Shaping a minibinder for a DinB-like protein

The target is a DinB-like domain-containing protein from Cytophagia, and the sequence shown may be a single domain of it. Its binding site is a hydrophobic patch of helix and neighbouring loops, rimmed by lysines and arginines. Every structure and binding effect here, however plausible, is computed rather than measured.

Target sequence: MVITSKEHISNSKKGVDNLLYEVRSLLEDVDERSLNMPENINKWSILQCLKHMSFAIEVYNKNIKEALDSGRHKVPAPNFKSHWKGDMFTKMISPKPNGEVSRPMRTFSSMNPVQILNPEIVVNEFFTLYEEFGALIERSAEYNLNSIKINTALGPLVKLRLGDAYRFVIGHAERHLVQLKRIKASLNQVAA

Starting binder, 85 residues: MSEEEIDKLFREILDRKGKKLIKRIFDLASKKNKTKSDLRELRFIDSFLDSFDEEKLAKAFREEGDFSDEVFDDPFEKFLKRLKK

The two are predicted to dock like this:
């Protein structure tokens, strides 16, 4: 796809803001004592899912900040043109149009999901890190979104152009928002 | 076959081939303990996808007149031959 860089940044920031709104609304409806309750014996709790998302976004924040701090590619392009690699990555990670997720993803398997987590720490860290991501998106308006390449949270051998990375990261977060909603629904069924 | 029909077919084949490669990247990246062979495969697939110029490939697809998906197999087979023992 091709859009103005200004529109792409605005859309990307809106994607982050919507994510934060959705997660805040979800957490307001869940008893704090239930935040560590897994969907079932071998599945993540809400807090484990948020911690996984925080672990992933922390990698992107570090890599994006380093790329912008270097000063390279500080020449904004008038348009963002998505690369085919970025389109395919985003398509494969994002929820389907019907809201379903096509396959389990195991790309961040380094985290141990059986851990009991502190609700206040995990929630505050999640919002802090995603707010930082939103700020980095806005800061990147001074840069060429088509030419900066960053390492993804999949590892140092898997790279995306910055503007494509925004779409992939937001698609990954939306995938986990579907998971969070499913966990919340399972808690309501157990309580009934 | 019209130019529009050719471009549509190109897109369908490219998307199918691309999905297989992206799935392979996701599978390899998710391994806890990657072998040297896994790392070489990851690097090759990622670099191949990153260097991909779909406009040049679409032009070549139209000019070949061969509209089978076998036109796309050469880059993948070259990679596989390099990994063979």
């Amino acid at each position: 796809m091709v859009i103005t860089s200004k529109e792409h940044i605005s859309n990307s920031k809106k994607g982050v803001d919507n994510l934060l709104y959705e997660v805040r609304s979800l957490l307001e409806d869940v008893d704090e004592r239930s935040l560590n309750m897994p969907e079932n014996i071998n599945k993540w709790s809400i807090l484990q899912c948020l911690k996984h998302m925080s672990f992933a976004i922390e990698v992107y924040n570090k890599n994006i900040k380093e790329a912008l701090d270097s000063g390279r590619h500080k020449v904004p392009a008038p348009n963002f043109k998505s690369h085919w690699k970025g389109d395919m990555f985003t398509k494969m990670i994002s929820p389907k149009p019907n809201g379903e997720v096509s396959r389990p993803m195991r790309t961040f398997s380094s985290m141990n999901p059986v851990q009991i987590l502190n609700p206040e720490i995990v929630v505050n860290e999640f919002f802090t890190l995603y707010e930082e991501f939103g700020a980095l998106i806005e800061r990147s308006a001074e840069y060429n979104l088509n030419s900066i390449k960053i390492n993804t949270a999949l590892g140092p051998l898997v790279k995306l152009r910055l503007g494509d990375a925004y779409r992939f990261v937001i698609g990954h977060a939306e995938r986990h928002l579907v998971q969070l909603k499913r966990i919340k629904a399972s808690l309501n069924q157990v309580a009934a | 076959m019209s130019e529009e029909e050719i471009d549509k077919l190109f897109r369908e084949i490219l998307d199918r081939k691309g999905k297989k490669l992206i799935k392979r990247i996701f599978d390899l990246a998710s391994k806890k303990n990657k072998t040297k062979s896994d790392l070489r495969e990851l690097r090759f697939i990622d670099s191949f996808l990153d260097s991909f110029d779909e406009e040049k490939l679409a032009k070549a697809f139209r000019e070949e007149g061969d509209f089978s998906d076998e036109v796309f197999d050469d880059p993948f087979e070259k990679f596989l031959k390099r990994l063979k023992k």

On the target, W84, M88, F89 and M92 line the helical part of the patch, with L154, L157 and V158 in a loop alongside. The binder meets them mainly through its first two helices. Swaps are always in the binder, and each variant is made from, and compared with, the template, meaning the best design so far.

In helix 1, D15 touches target M88 and forms a salt bridge with K91, I22 rests against target M88, F89 and M92, and A29 meets target L154. Is D15->W + I22->F + A29->Y a stronger binder than the template, or a weaker one? A weaker one, by prediction. The aromatic rings reach further, W15 to target D87, F22 to M105 and F168, and Y29 to G155, but the salt bridge is gone. That loss or crowding may outweigh the added contacts, and no single swap can be blamed.

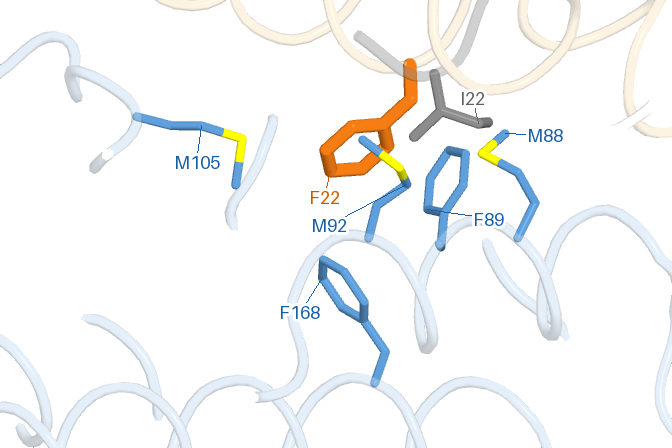
I22->F among target M88, F89, M92, M105 and F168, with the old side chain gray, the new one orange and the target's residues blue. The close-ups each come from a single predicted structure, whose polar contacts are dashed; the text counts only contacts that most of the models share.

S30 lies against target R106, L49 in helix 2 against target W84 and K85, and F52 in the following loop against W84. What would you anticipate from S30->D + L49->W + F52->W? A large decline in predicted binding. D30 pairs with target R103, W49 adds target M88 and W52 stays on W84, but binder D50 loses its backbone hydrogen bond to target H83. Two tryptophans may be too bulky here, though the aspartate could share the blame.

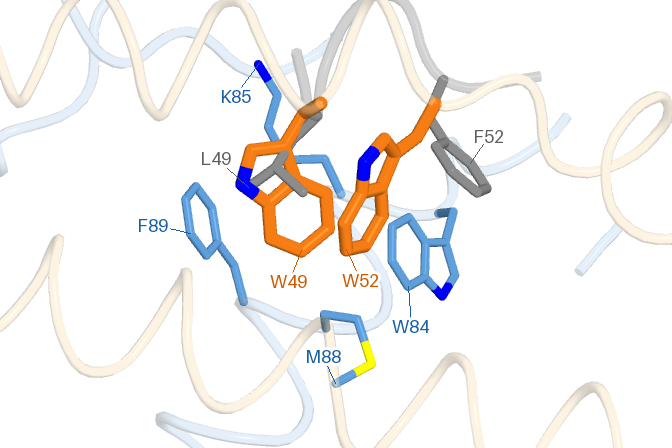
L49->W and F52->W beside target W84, K85, M88 and F89.

Does L49->M alone, changing the leucine next to target W84 and K85, compromise binding? It doesn't; it is predicted to strengthen it, and this variant becomes the template. M49 keeps both neighbours and reaches target M88, while binder D50 settles against target K85. Tryptophan reached M88 too, so the advantage probably lies in how a slender, flexible chain fits the space.

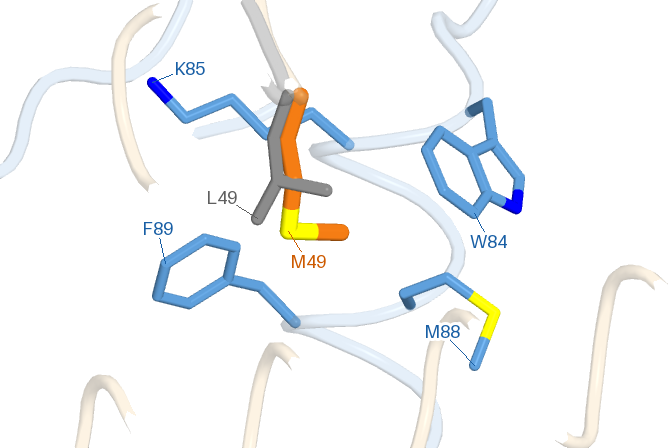
L49->M beside target W84, K85, M88 and F89.

I25 in helix 1 sits against target F89 and V158, while E54 in helix 3 and F76 in helix 4 only graze target W84. How would I25->L + E54->R + F76->W change the interaction? It would weaken it greatly, the model suggests. L25 keeps the same partners, and R54 and W76 make no lasting contact. Elsewhere, binder M49 shifts from target M88 to F89 and binder F52 gains a backbone hydrogen bond to W84, while binder D15 and K19 let go of target K91 and M92. The binder seems to sit differently, but the responsible swap is unclear.

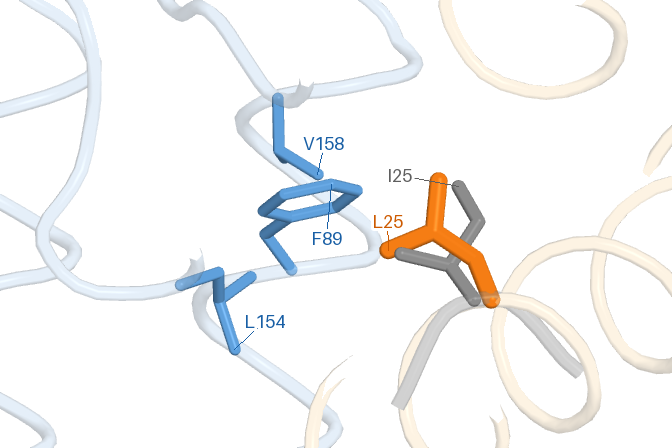
I25->L near target F89, L154 and V158.

A29 touches target L154. In the current template, D50 forms salt bridges with target K85, K149 and R161, F52 leans on target W84, and both make backbone hydrogen bonds to target H83. Which better describes A29->S + D50->E + F52->I, stronger or weaker? Stronger, as computed, and all three swaps carry forward. Each new residue keeps its predecessor's partners, so the contacts don't explain the gain. Glutamate's longer reach might suit the basic cluster, but its effect isn't isolated.

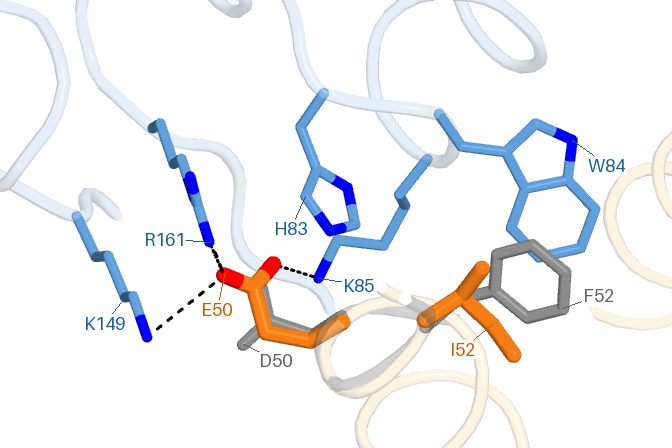
D50->E and F52->I with target H83, W84, K85, K149 and R161.

K19 in helix 1 lies along target M88 and M92, close to the like charge of target K91. If you tried K19->E, what would you expect? Essentially no change in predicted binding, so the template stays. E19 removes the charge conflict and keeps M92 but leaves M88, which binder D15 now touches. Small gains and losses may cancel.

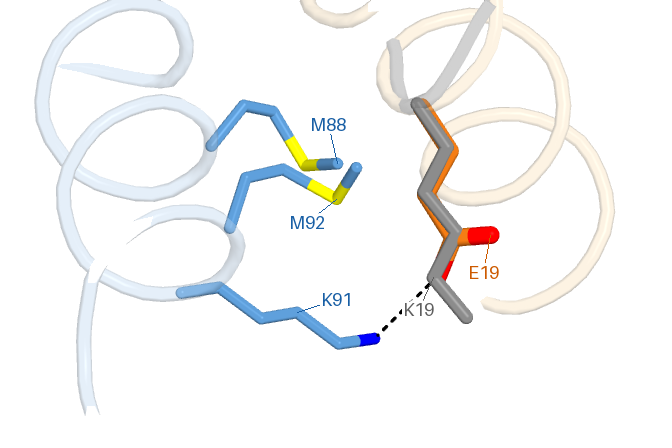
K19->E near target M88, K91 and M92.

I22 nestles among target M88, F89 and M92, whereas K17 in helix 1 and A60 in helix 3 have no regular partner on the target. Does K17->I + I22->V + A60->G compromise binding? No, predicted binding improves, and this becomes the template. V22 keeps the same neighbours with a smaller side chain, I17 brushes target W84, and G60 stays off the interface. An easier fit at 22 or extra hydrophobic surface at 17 could help, but the swaps share the credit.

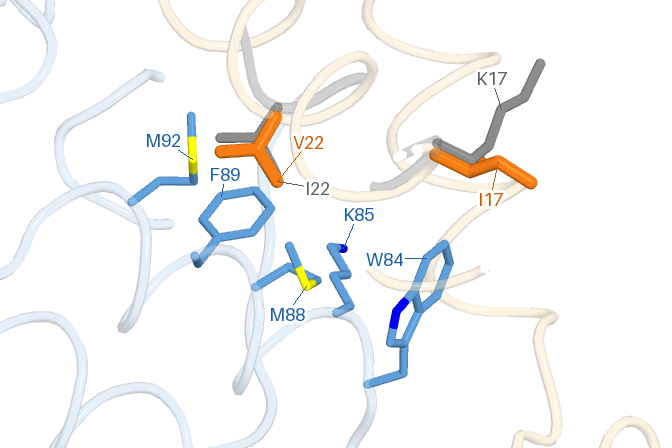
I22->V and K17->I with target W84, K85, M88, F89 and M92.

In helix 2, L42 rests against target L157 and V158, and R43 against L157. E54 sits near target D87, another acid. How would L42->D + R43->M + E54->S change the interaction? It would sharply weaken it in the prediction, which can no longer place the binder reliably. There are thus no new contacts to read. The likeliest cause is aspartate at 42, since burying a charge against hydrophobic side chains is costly, although the other swaps may contribute.

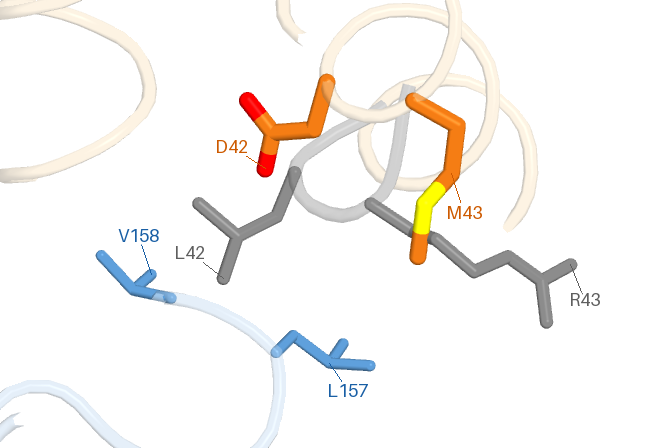
R43->M and L42->D near target L157 and V158, with the variant laid onto the earlier design's pose.

In the new template, K19 still touches target M88 and M92 and lies close to K91. Is K19->E in this setting a stronger binder or a weaker one? Neither; it is predicted to bind equivalently. E19 keeps both methionines and forms a salt bridge with target K91, but binder D15 loses its own bridge to that lysine. One ion pair seems simply to replace another.

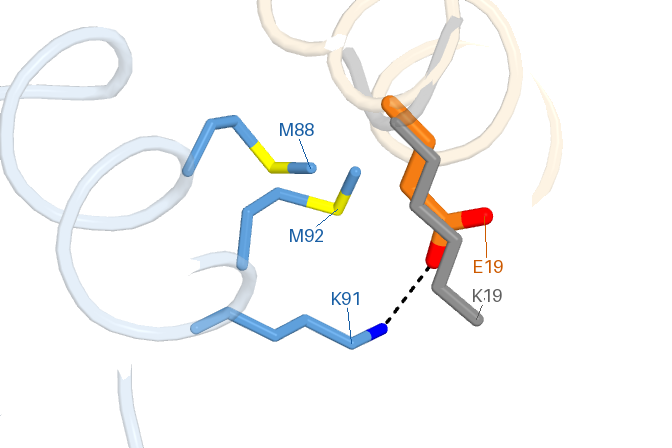
K19->E with target M88, K91 and M92.

I25 lies between target F89 and V158. What outcome would you anticipate for I25->R? A steep predicted decline, with no trustworthy binding arrangement found. This swap stands alone, so the effect belongs to position 25. A long, charged side chain probably cannot be accommodated in this hydrophobic spot.

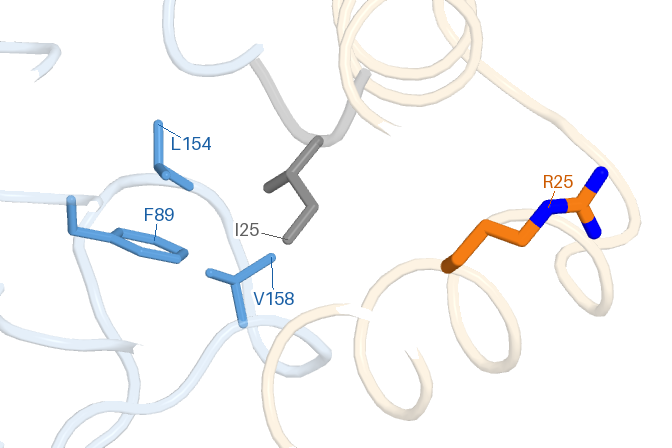
I25->R near target F89, L154 and V158, with the variant laid onto the earlier design's pose.

E55 in helix 3 has no consistent contact with the target in this template. Does E55->D compromise binding? No, modelled binding is intact, though no better. D55 forms a salt bridge with target K81, while binder S30 slips away from target R106. An ion pair at the edge, where water competes, may be worth little.

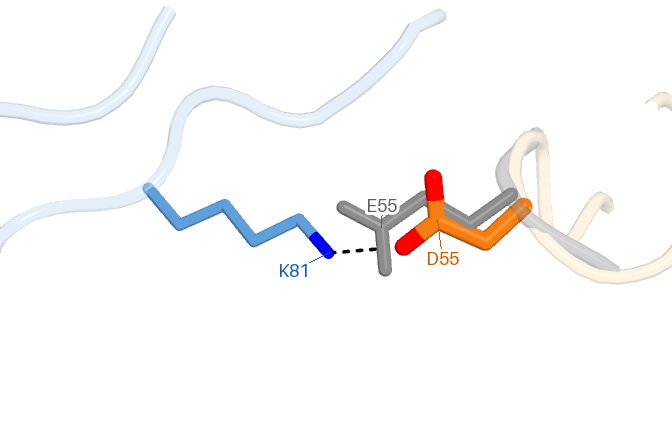
E55->D near target K81.

L14 in helix 1 touches target W84, while D38 in helix 2 and E55 have no steady partner. How would L14->M + D38->E + E55->D change the interaction? It likely wouldn't, according to the prediction. M14 stays on W84, which binder I17 and E54 now also press against. D55 again pairs with target K81, and E38 remains off the interface. These conservative swaps appear to alter only the margins.

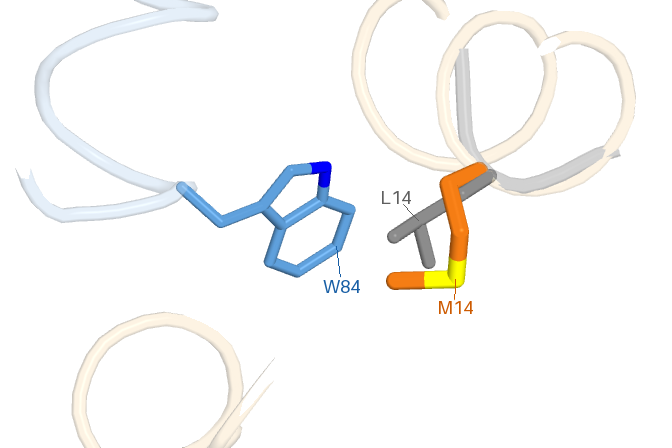
L14->M beside target W84.

K23 in helix 1 sits close to the positive charge of target R103. Is K23->L stronger than the template, or weaker? Neither, as computed. L23 removes the like charge and lies against target M92 and R103. Both changes look favourable, so the contacts don't account for the unchanged result.

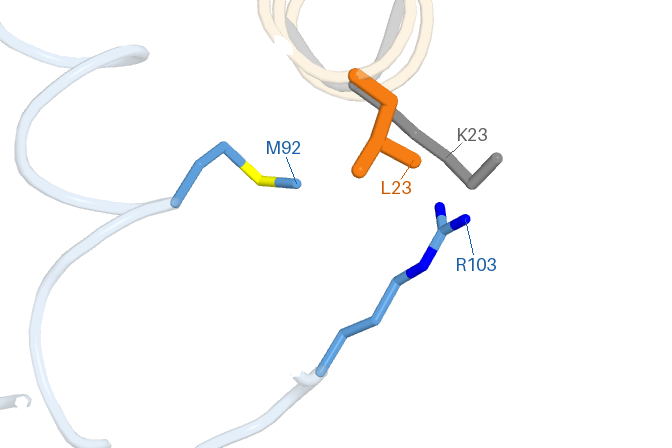
K23->L with target M92 and R103.

L14 meets target W84, S30 meets target R106, and E55 is unpaired. What would you expect from L14->M + S30->A + E55->D? Essentially the same predicted binding. M14 holds W84, D55 bridges to target K81, and A30 only skims target R106 and T107. The serine hydroxyl at 30 seems dispensable.

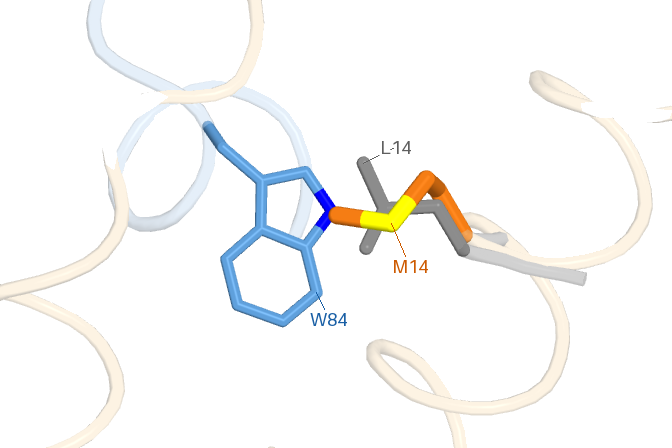
L14->M against target W84.

L14 borders target W84, E54 is near the like-charged target D87, and L80 in helix 4 lies off the interface. Does L14->M + E54->Y + L80->K compromise binding? No, it is predicted to hold level. M14 and Y54 both touch W84, and K80 finds no partner. Further coverage of this tryptophan apparently adds little.

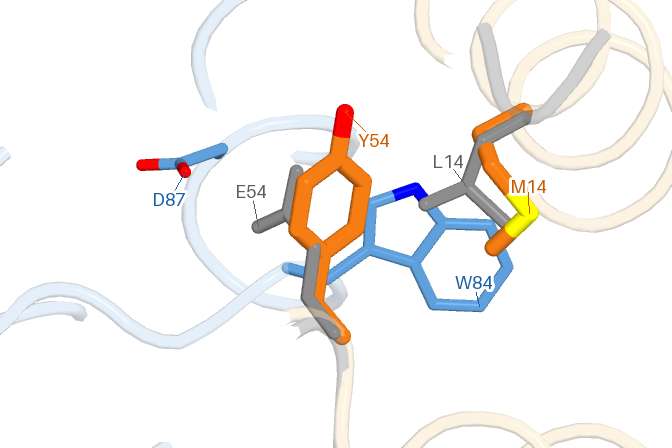
E54->Y and L14->M with target W84 and D87.

K19 lies by target M88, K91 and M92, R43 touches target L157, and A58 in helix 3 makes no regular contact. How would K19->E + R43->S + A58->R change the interaction? Hardly at all, the model indicates. E19 pairs with K91 and keeps M92, S43 still meets L157, and R58 stays clear of the target. Arginine therefore seems unnecessary at 43, which adds to the suspicion on L42->D in the earlier variant.

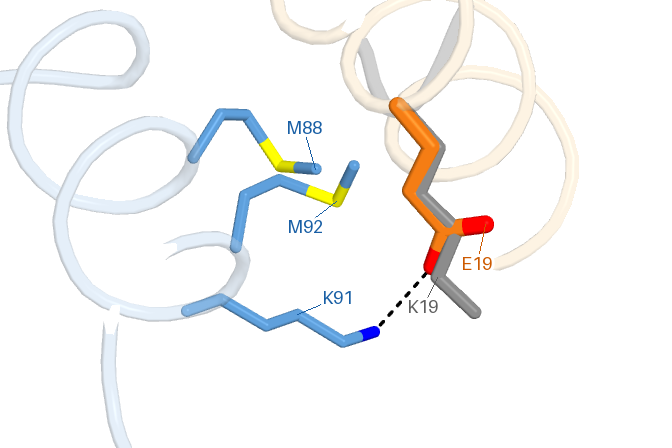
K19->E among target M88, K91 and M92.

L39 in helix 2 rests against target L157. Is L39->A a stronger binder or a weaker one? Neither; predicted binding is about equal. A39 makes only glancing contact with L157, and binder D46 gains a backbone hydrogen bond to target K85. Binder L42 still covers L157, which may be why the loss is tolerated.

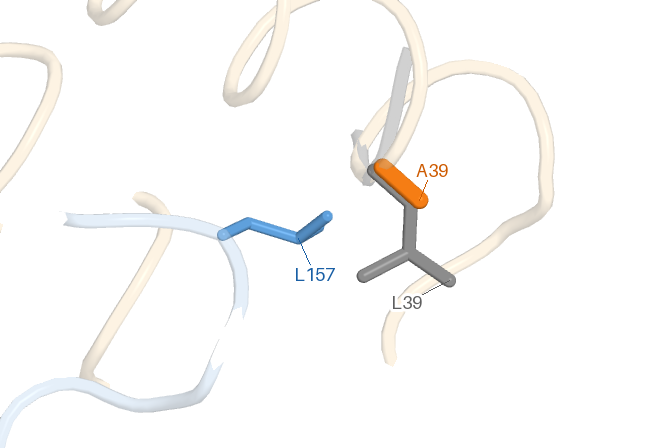
L39->A beside target L157.

The best design overall is the template carrying K17->I + I22->V + A29->S + L49->M + D50->E + F52->I + A60->G. It is predicted to bind far better than the starting design, with a confidently modelled interface.

Final binder: MSEEEIDKLFREILDRIGKKLVKRIFDLSSKKNKTKSDLRELRFIDSFMESIDEEKLAKGFREEGDFSDEVFDDPFEKFLKRLKK

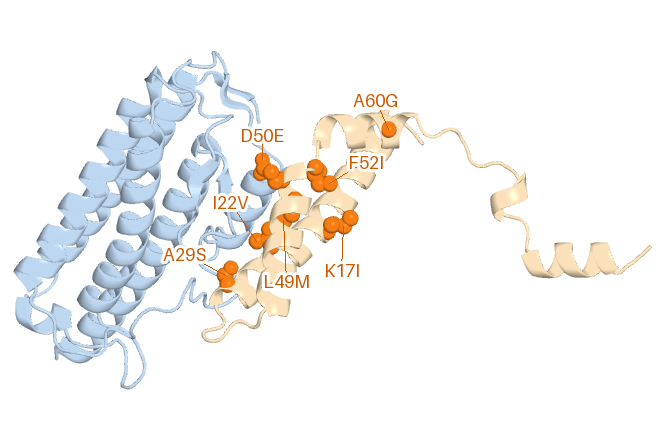
The whole final complex, with the target pale blue, the binder pale orange and the side chains that differ from the start as orange spheres.

The predictions favor a closely fitted hydrophobic centre. In helix 1, that means a compact side chain such as V22 against target M88, F89 and M92, and I25 against target F89 and V158. Binder F26, never varied, spans target F89, M92, I93, M105, L154 and F168. In helix 2 and the following loop, L42 covers target L157 and V158, flexible M49 fits against target W84, K85 and M88, and I52 adjoins W84. Methionine at 49 is the one gain traced to a single swap.

Around this centre, the favored design sets acids against the target's basic rim: binder D15 with K91, D27 with R103, D46 with K85, and E50 with K85, K149 and R161. Binder positions 14, 19, 23, 39, 43 and 55 tolerate change, and new salt bridges from 19 or 55 bring no predicted gain. The predictions argue against a charge at 25, probably also at 42, and against crowding the interface with several large aromatic side chains at once.